# A two-helix minibinder against a Povalibacter phytoene/squalene synthetase

## The starting interface

The starting design was a 65-residue minibinder whose two helices lay against a largely helical phytoene/squalene synthetase sequence from Povalibacter, possibly a single domain of that protein. All structures and binding effects described here were computed, not measured.

Target: MEDHALNPDLRRQIEAMHTELRQVDSVDPQSRTLLIELLGDITRLLEKSGPGPAEDHNLAERLDELAVHFEAEHPSLGNALRRVVDALGKAGI

Starting design: SKEEIIEEIKRIIEFIEKLKEKLEKLEKEAEENGESKEAIFLIRLIKLALDLAEIKLDSKIKELQ

This is the structural model for those sequences.
């Protein structure tokens, strides 16, 4: 469906989210830091995309940390994050 | 075999697509309910990570074919 030539859409989405995250005052500083770090991890994966294995254990560890951070206030999101970590592990990401 | 690997990758892609659908519903519900901005940002970031995972998996299938 999508190929590497369509990565500019992902880059635009990443840039838009980075801008929104910096400007939103209602996000607490710890959450903002964790989300910026996750965004950085995703950017690195996009910049180094290719047929080889990704550094999925770093992203998976980041997402698990975020699940722990968010699950107390957002149990449905914590559950979804753990399923995402499982999916990424199966994909070798 | 090469065919077995491709079929396993396709099953993982299907699982990822189902998970993205659930995340879209969760995002819409969060927006409608006025849930926290950090939760909405996190859902969006997760969807981007899953999009990237699908692109890498599609590339692996093309390499094996």
């Amino acid at each position: 469906m999508e190929d590497h030539a369509l990565n500019p859409d992902l880059r635009r989405q990443i840039e838009a989210m980075h801008t929104e995250l910096r400007q939103v005052d209602s996000v607490d500083p710890q959450s903002r830091t964790l989300l910026i770090e996750l965004l950085g991890d995703i950017t690195r994966l996009l910049e180094k995309s290719g047929p080889g294995p990704a550094e999925d254990h770093n992203l998976a560890e980041r997402l698990d940390e975020l699940a722990v951070h968010f699950e107390a206030e957002h149990p449905s999101l914590g559950n979804a994050l753990r399923r995402v970590v499982d999916a990424l592990g199966k994909a070798g990401i | 075999s090469k065919e077995e690997i491709i079929e396993e990758i396709k099953r993982i892609i299907e699982f990822i697509e189902k998970l993205k659908e659930k995340l879209e519903k969760l995002e819409k519900e969060a927006e409608e309910n006025g849930e926290s901005k950090e939760a909405i940002f996190l859902i969006r970031l997760i969807k981007l990570a899953l999009d990237l995972a699908e692109i890498k998996l599609d590339s692996k299938i093309k390499e094996l074919q």

Binder helix 1 rested Ile12, Phe15 and Leu19 on the target stretch from Arg83 to Ala91. Helix 2 made most of the contacts, placing Phe41, Leu42, Leu45, Ile46 and Leu48 against a hydrophobic surface that included target Met17, Leu35, Ile42, Leu77 and Leu81. Binder Arg44 formed a salt bridge with target Glu20. Each step changed several binder residues and was compared with the working design, the best one up to that point.

## Contacts along both helices

Step 1 combined p.Phe15Gln, p.Leu19Phe and p.Leu50Ile and was predicted to impair binding severely. Binder Phe15 had covered target Ala87, Leu19 had met Arg83 and Val84, and Leu50 had also touched Val84. The variant could not be placed reliably on the target. A polar amide, a larger ring and a branched side chain may together have spoiled this patch.

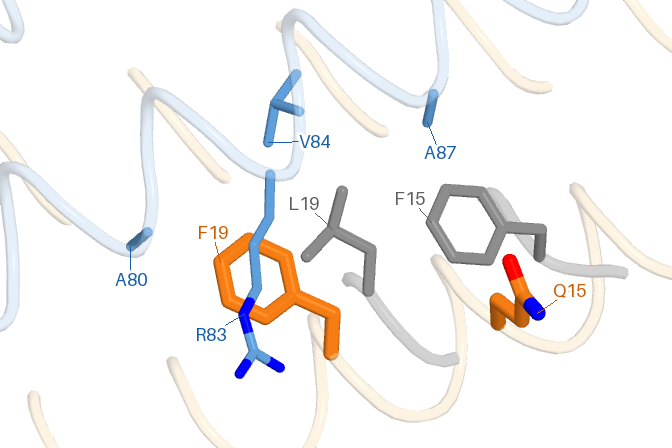
The p.Leu19Phe and p.Phe15Gln sites, with old side chains in gray, new ones in orange and target Ala80, Arg83, Val84 and Ala87 in blue. Each close-up shows one of several predicted models, with close polar atoms joined by dashes; a bond that most other predictions lack is treated as absent in the text.

In step 2, p.Leu23Ala, p.Glu38Asp and p.Lys56Gln were computed to be highly unfavorable. Binder Leu23 had only grazed target Ala80, but Glu38 had lain against Val27, Ser31 and Phe70, and Lys56 against Leu45 and Ile93. No dependable complex emerged. Every replacement was shorter, and aspartate kept a negative charge that had been close to target Asp28, so packing may have been lost without electrostatic relief.

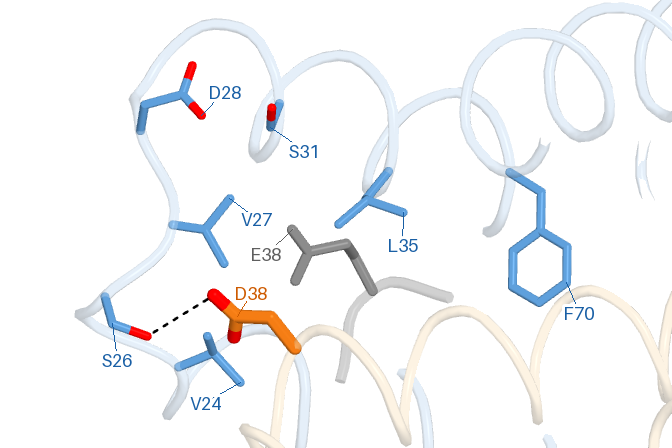
The p.Glu38Asp site with target Val27, Asp28, Ser31 and Phe70.

Step 3, p.Leu19Trp with p.Leu45Ile, was far inferior by the score. Binder Leu45 had sat among target Met17, Leu35, Leu38, Leu39 and Ile42; the variant had no well-defined binding mode. Isoleucine branches next to the backbone and may have fitted that pocket poorly, or tryptophan may have crowded target Arg83 and Val84.

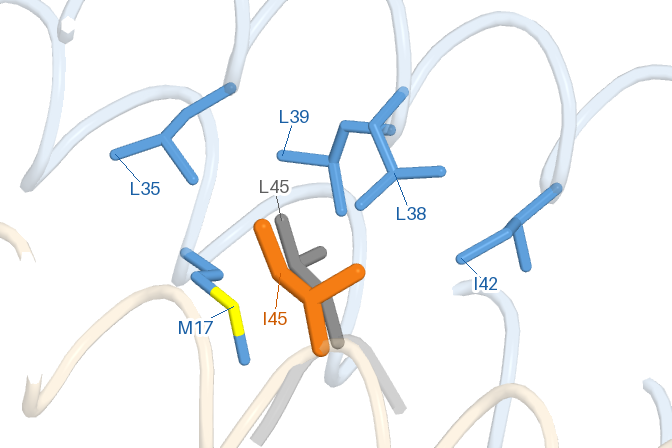
The p.Leu45Ile site with target Met17, Leu35, Leu38, Leu39 and Ile42.

With p.Leu26Asp, p.Lys37Gln and p.Leu52Met in step 4, predicted affinity was lower. Binder Gln37 still touched target Val24, and Met52 still met target Leu45 and Leu46. Binder Asp26, however, gave up the leucine's contact with target Ser76 and merely brushed Leu77. That exchange of a nonpolar contact for a charge was a plausible cause, and the starting design was kept.

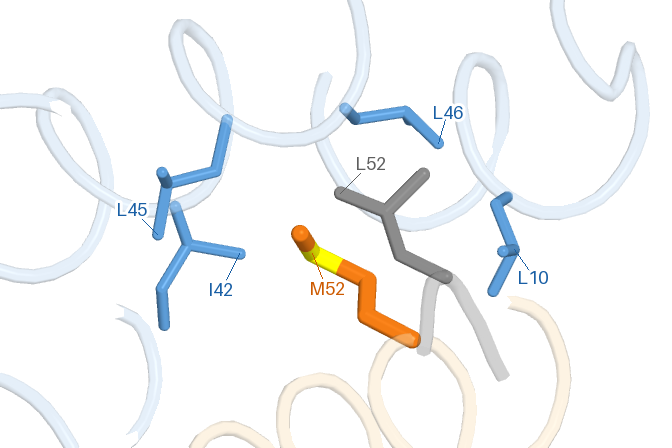
The p.Leu52Met site with target Leu10, Ile42, Leu45 and Leu46.

## The pocket around binder position 45

Step 5 introduced p.Glu38Gln, p.Leu45Glu and p.Ile55Leu, a set predicted to be very harmful. The position of the binder on the target became uncertain. Gln38 removed a like charge near target Asp28, and binder Ile55 had been marginal to the interface. Suspicion therefore fell on Glu45, since burying a carboxylate among the target's leucines would cost hydration without supplying a partner charge.

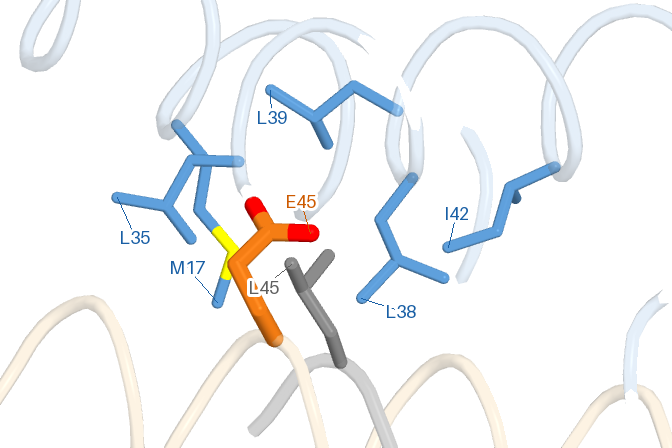
The p.Leu45Glu site with target Met17, Leu35, Leu38, Leu39 and Ile42.

Step 6 paired p.Arg44Lys with p.Leu45Met and was predicted to improve binding. Binder Lys44 preserved the salt bridge to target Glu20 and added packing on Met17. Binder Met45 kept the leucine's partners and reached target Leu66, as might be expected of a longer, flexible chain. Elsewhere, binder Ala49 gained target Leu63 while binder Leu42 lost Leu35. The individual contributions were not separable, and both substitutions entered the working design.

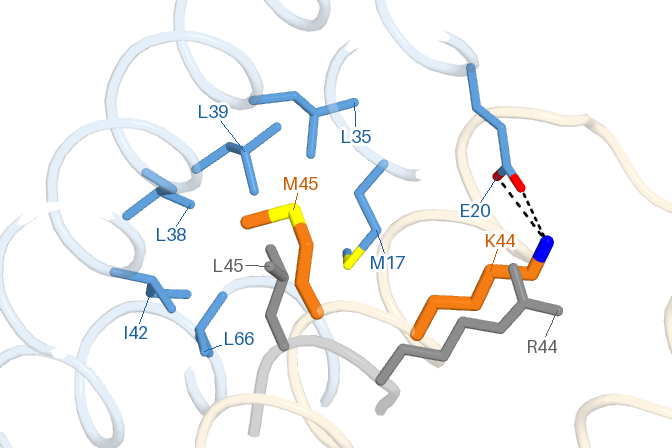
The p.Leu45Met and p.Arg44Lys sites with target Met17, Glu20, Leu38, Ile42 and Leu66.

For p.Met45Phe and p.Ile55Thr in step 7, predicted affinity was much lower. No convincing arrangement of the chains was found. Because binder Ile55 had scarcely reached target Leu10, the likelier explanation was that a rigid ring could not occupy the space filled by Met45.

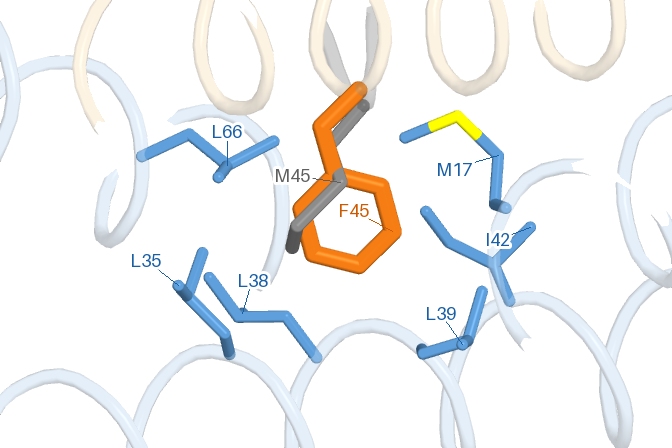
The p.Met45Phe site with target Met17, Leu35, Leu38, Leu39, Ile42 and Leu66.

Step 8 comprised p.Glu31Lys, p.Met45Leu and p.Leu52Ile and was predicted to be harmless but without benefit. Binder position 31 stayed clear of the target. Leu45 lacked the methionine's contacts with target Leu35 and Leu66, and binder Ile52 lost Leu59 while holding target Leu45 and Leu46. The pocket evidently accepted leucine as well as methionine, which cautioned against crediting Met45 alone for step 6. The working design was unchanged.

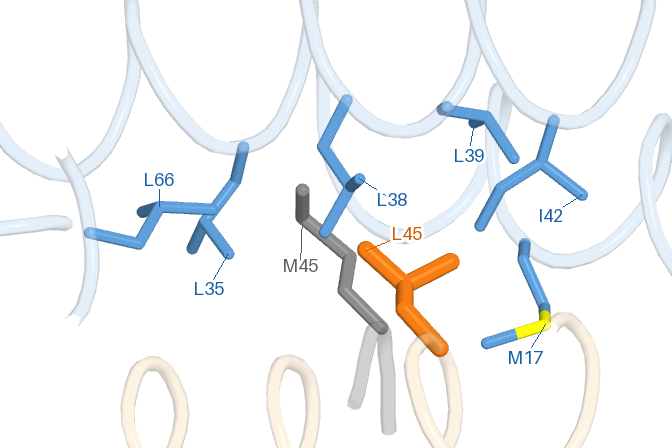
The p.Met45Leu site with target Met17, Leu35, Leu38, Ile42 and Leu66.

## The hydrophobic face of helix 2

In step 9, p.Phe15Ser and p.Phe41Pro were predicted to impair binding greatly. In the working design, binder Phe15 lay on target Ala80, Arg83 and Val84, and Phe41 on Met17, Glu20, Leu21, Leu35 and Leu39. Without these rings, the complex could not be modelled with confidence. Serine offered little nonpolar surface, and proline, which lacks a backbone amide hydrogen, may also have distorted helix 2.

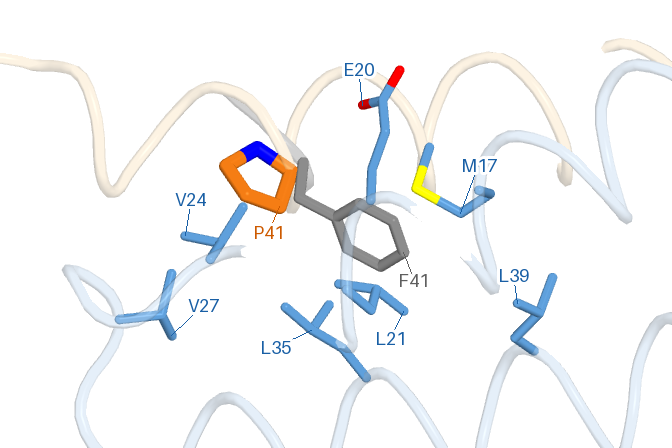
The p.Phe41Pro site with target Met17, Glu20, Leu21, Leu35 and Leu39.

Step 10, which made p.Ile43Pro, p.Ile46Leu and p.Leu57Met, was inferior by the score. Binder Leu46 retained target Leu66, Phe70 and Leu81, and Met57 retained Leu88 and Ile93. Pro43 lost the isoleucine's contact with target Phe70, and packing shifted further along the helix, where binder Ala49 left target Leu63. A proline-induced distortion could have accounted for this, and the set was discarded.

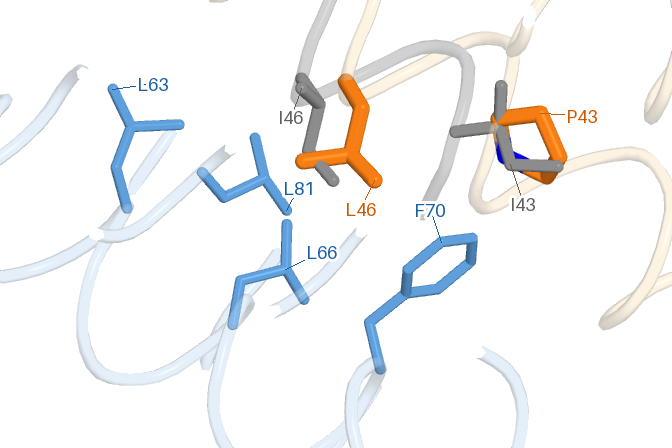
The p.Ile46Leu and p.Ile43Pro sites with target Leu63, Leu66, Phe70 and Leu81.

Step 11 brought together p.Phe41Leu, p.Ile43Leu and p.Ile46Leu and was computed to be strongly favorable. The binder shifted on the target. Leu41 touched only target Glu20 and Leu21, Leu43 moved from Phe70 to Leu77, and Leu46 exchanged Leu66 and Phe70 for Val84 while keeping Leu81. On helix 1, Ile12 gained target Lys90, Phe15 moved to Ala87, and Leu19 gained Arg83.

The smaller residue at 41 and leucine's greater helix propensity relative to isoleucine may have let the binder settle better. Because p.Ile46Leu had also appeared in step 10, its effect seemed to depend on its neighbors, or the gain lay with them. All three leucines were carried forward.

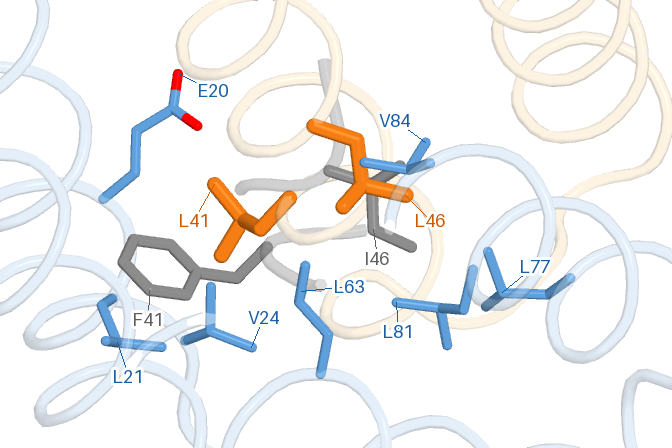
The p.Phe41Leu and p.Ile46Leu sites with target Glu20, Leu21, Leu81 and Val84.

In step 12, p.Ala39Val, p.Leu52Ile and p.Lys60Arg were predicted to be helpful. Binder Ala39 had hardly reached target Phe70, His74 and Leu77, whereas Val39 packed against all of them. Binder Ile52 lost target Leu10, and Arg60, like the lysine, only skimmed Ala91. Elsewhere, binder Lys37 gained a salt bridge to target Glu20 and binder Met45 gained Ile42. Filling the gap at 39 was the most plausible benefit, though it was not tested alone. This became the working design.

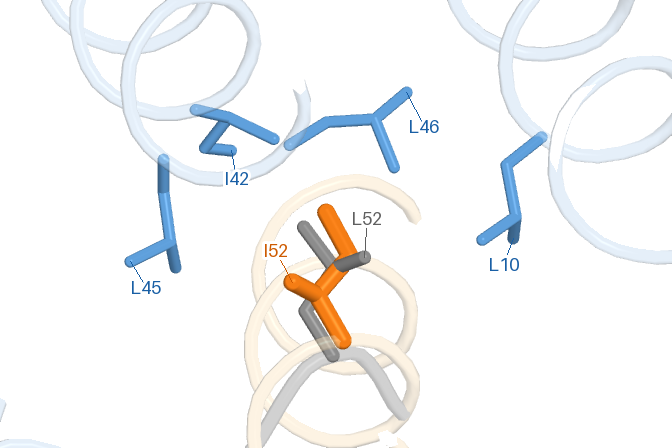
The p.Leu52Ile site with target Leu10, Ile42, Leu45 and Leu46.

## The margins of the contact surface

Step 13 tested p.Glu21Arg and p.Ala49Ile, and predicted affinity was about the same. Binder position 21 made no lasting target contact. Ile49 extended the alanine's contact with target Ile42 to Leu59, Leu63 and Leu88, and binder Arg60 gained a hydrogen bond to the backbone of target Ala91. The added contacts did not explain the flat result, and neither substitution was kept.

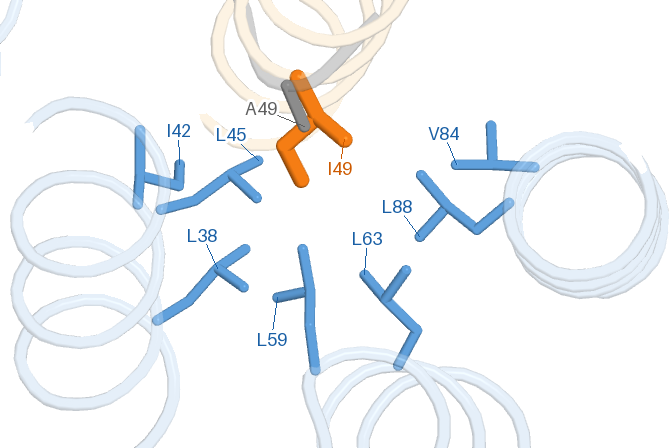
The p.Ala49Ile site with target Ile42, Leu59, Leu63 and Leu88.

The step 14 set of p.Asp51Ser, p.Ile55Met and p.Asp58Lys was computed to be neutral. Binder Ser51 came just within reach of target Leu10, Met55 packed on target Leu10 and Leu46, and Lys58 stayed off the interface. Binder Lys37 meanwhile lost target Glu20 and Val24, so gains at one end may have been offset at the other. The working design stood.

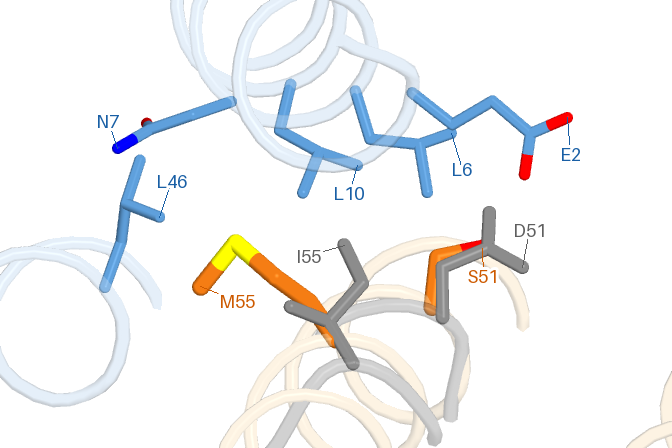
The p.Ile55Met and p.Asp51Ser sites with target Leu10 and Leu46.

Step 15 applied p.Lys18Glu, p.Lys22Asp and p.Asp58Lys and was essentially level by the score. Binder positions 18 and 58 had no persistent partners. Asp22 replaced a like-charge approach to target Arg83 with a salt bridge, but such pairs often yield little when they must compete with water. The set was not adopted.

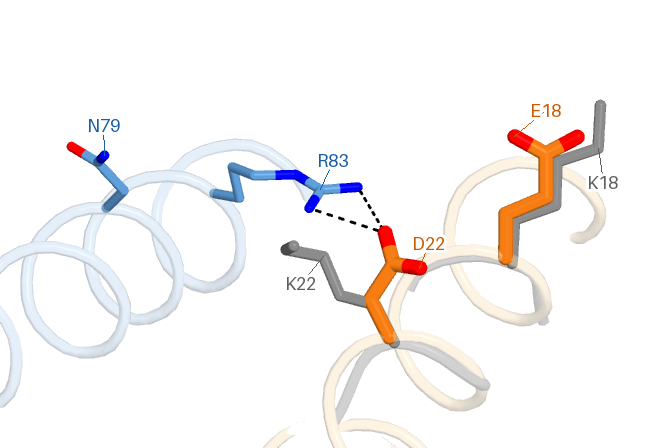
The p.Lys22Asp and p.Lys18Glu sites with target Asn79 and Arg83.

With p.Glu27Arg, p.Leu42Thr and p.Ala49Ile in step 16, predicted affinity was almost unchanged. Binder Arg27 did not engage the target. Thr42 lost target Leu35 but kept Phe70, Leu77 and Leu81, while Ile49 again added Leu59, Leu63 and Leu88. Binder Glu38 also traded target Val24 and Ser26 for Val27 and Phe70. Threonine's methyl group may have preserved enough packing, and the working design was retained.

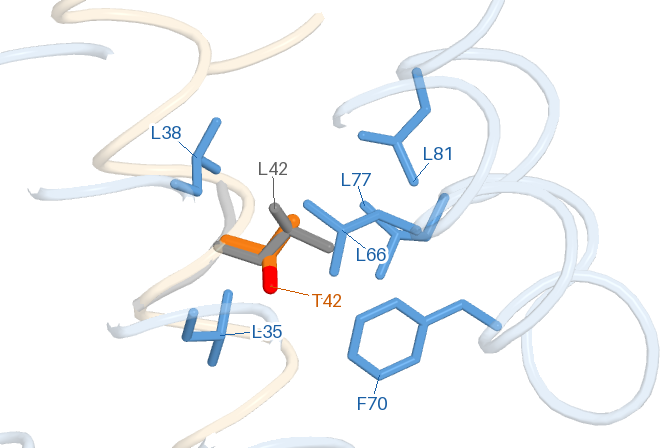
The p.Leu42Thr site with target Leu35, Phe70, Leu77 and Leu81.

## The assembled interface

The best design overall came from step 12. It carried p.Ala39Val, p.Phe41Leu, p.Ile43Leu, p.Arg44Lys, p.Leu45Met, p.Ile46Leu, p.Leu52Ile and p.Lys60Arg, was far superior to the starting design by the score, and had a confidently predicted interface.

Final design: SKEEIIEEIKRIIEFIEKLKEKLEKLEKEAEENGESKEVILLLKMLKLALDIAEIKLDSRIKELQ

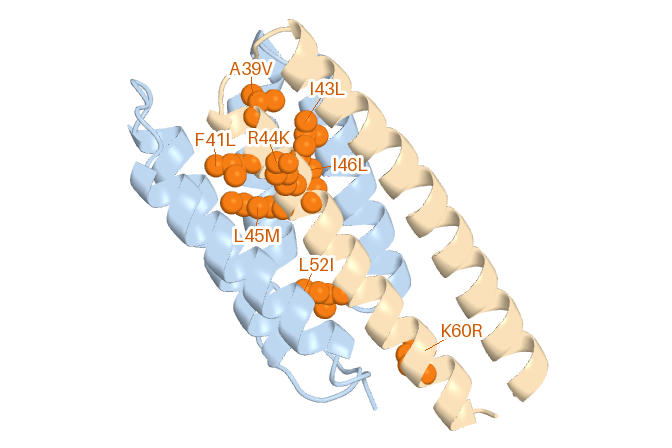
The whole final complex, with the target in pale blue, the binder in pale orange and side chains that differ from the start as orange spheres.

The predictions favored an aliphatic face on binder helix 2. They supported methionine or leucine at 45, against target Leu38, Leu39 and Ile42, and valine at 39, against Phe70, His74 and Leu77. They also favored leucines at 41, 43 and 46 as a group, covering target Leu21, Leu77, Leu81 and Val84. Binder Leu48 and Ile52 extended this face toward target Ile14 and Leu46, while Ile12, Phe15 and Leu19 on helix 1 supplied nonpolar cover from target Arg83 to Ala91. At the rim, binder Lys37 paired with target Glu20, and Glu38 hydrogen-bonded to Ser26.

The predictions argued against proline in helix 2; charged, aromatic or β-branched residues at 45; polar residues at 15; aromatics at 19; and aspartate or glutamine at 38, although each was tested only alongside other substitutions. Added bulk at 49 or 55 and a salt bridge from 22 brought no computed gain, so the predictions favored a close fit along the central hydrophobic face over extra contacts around it.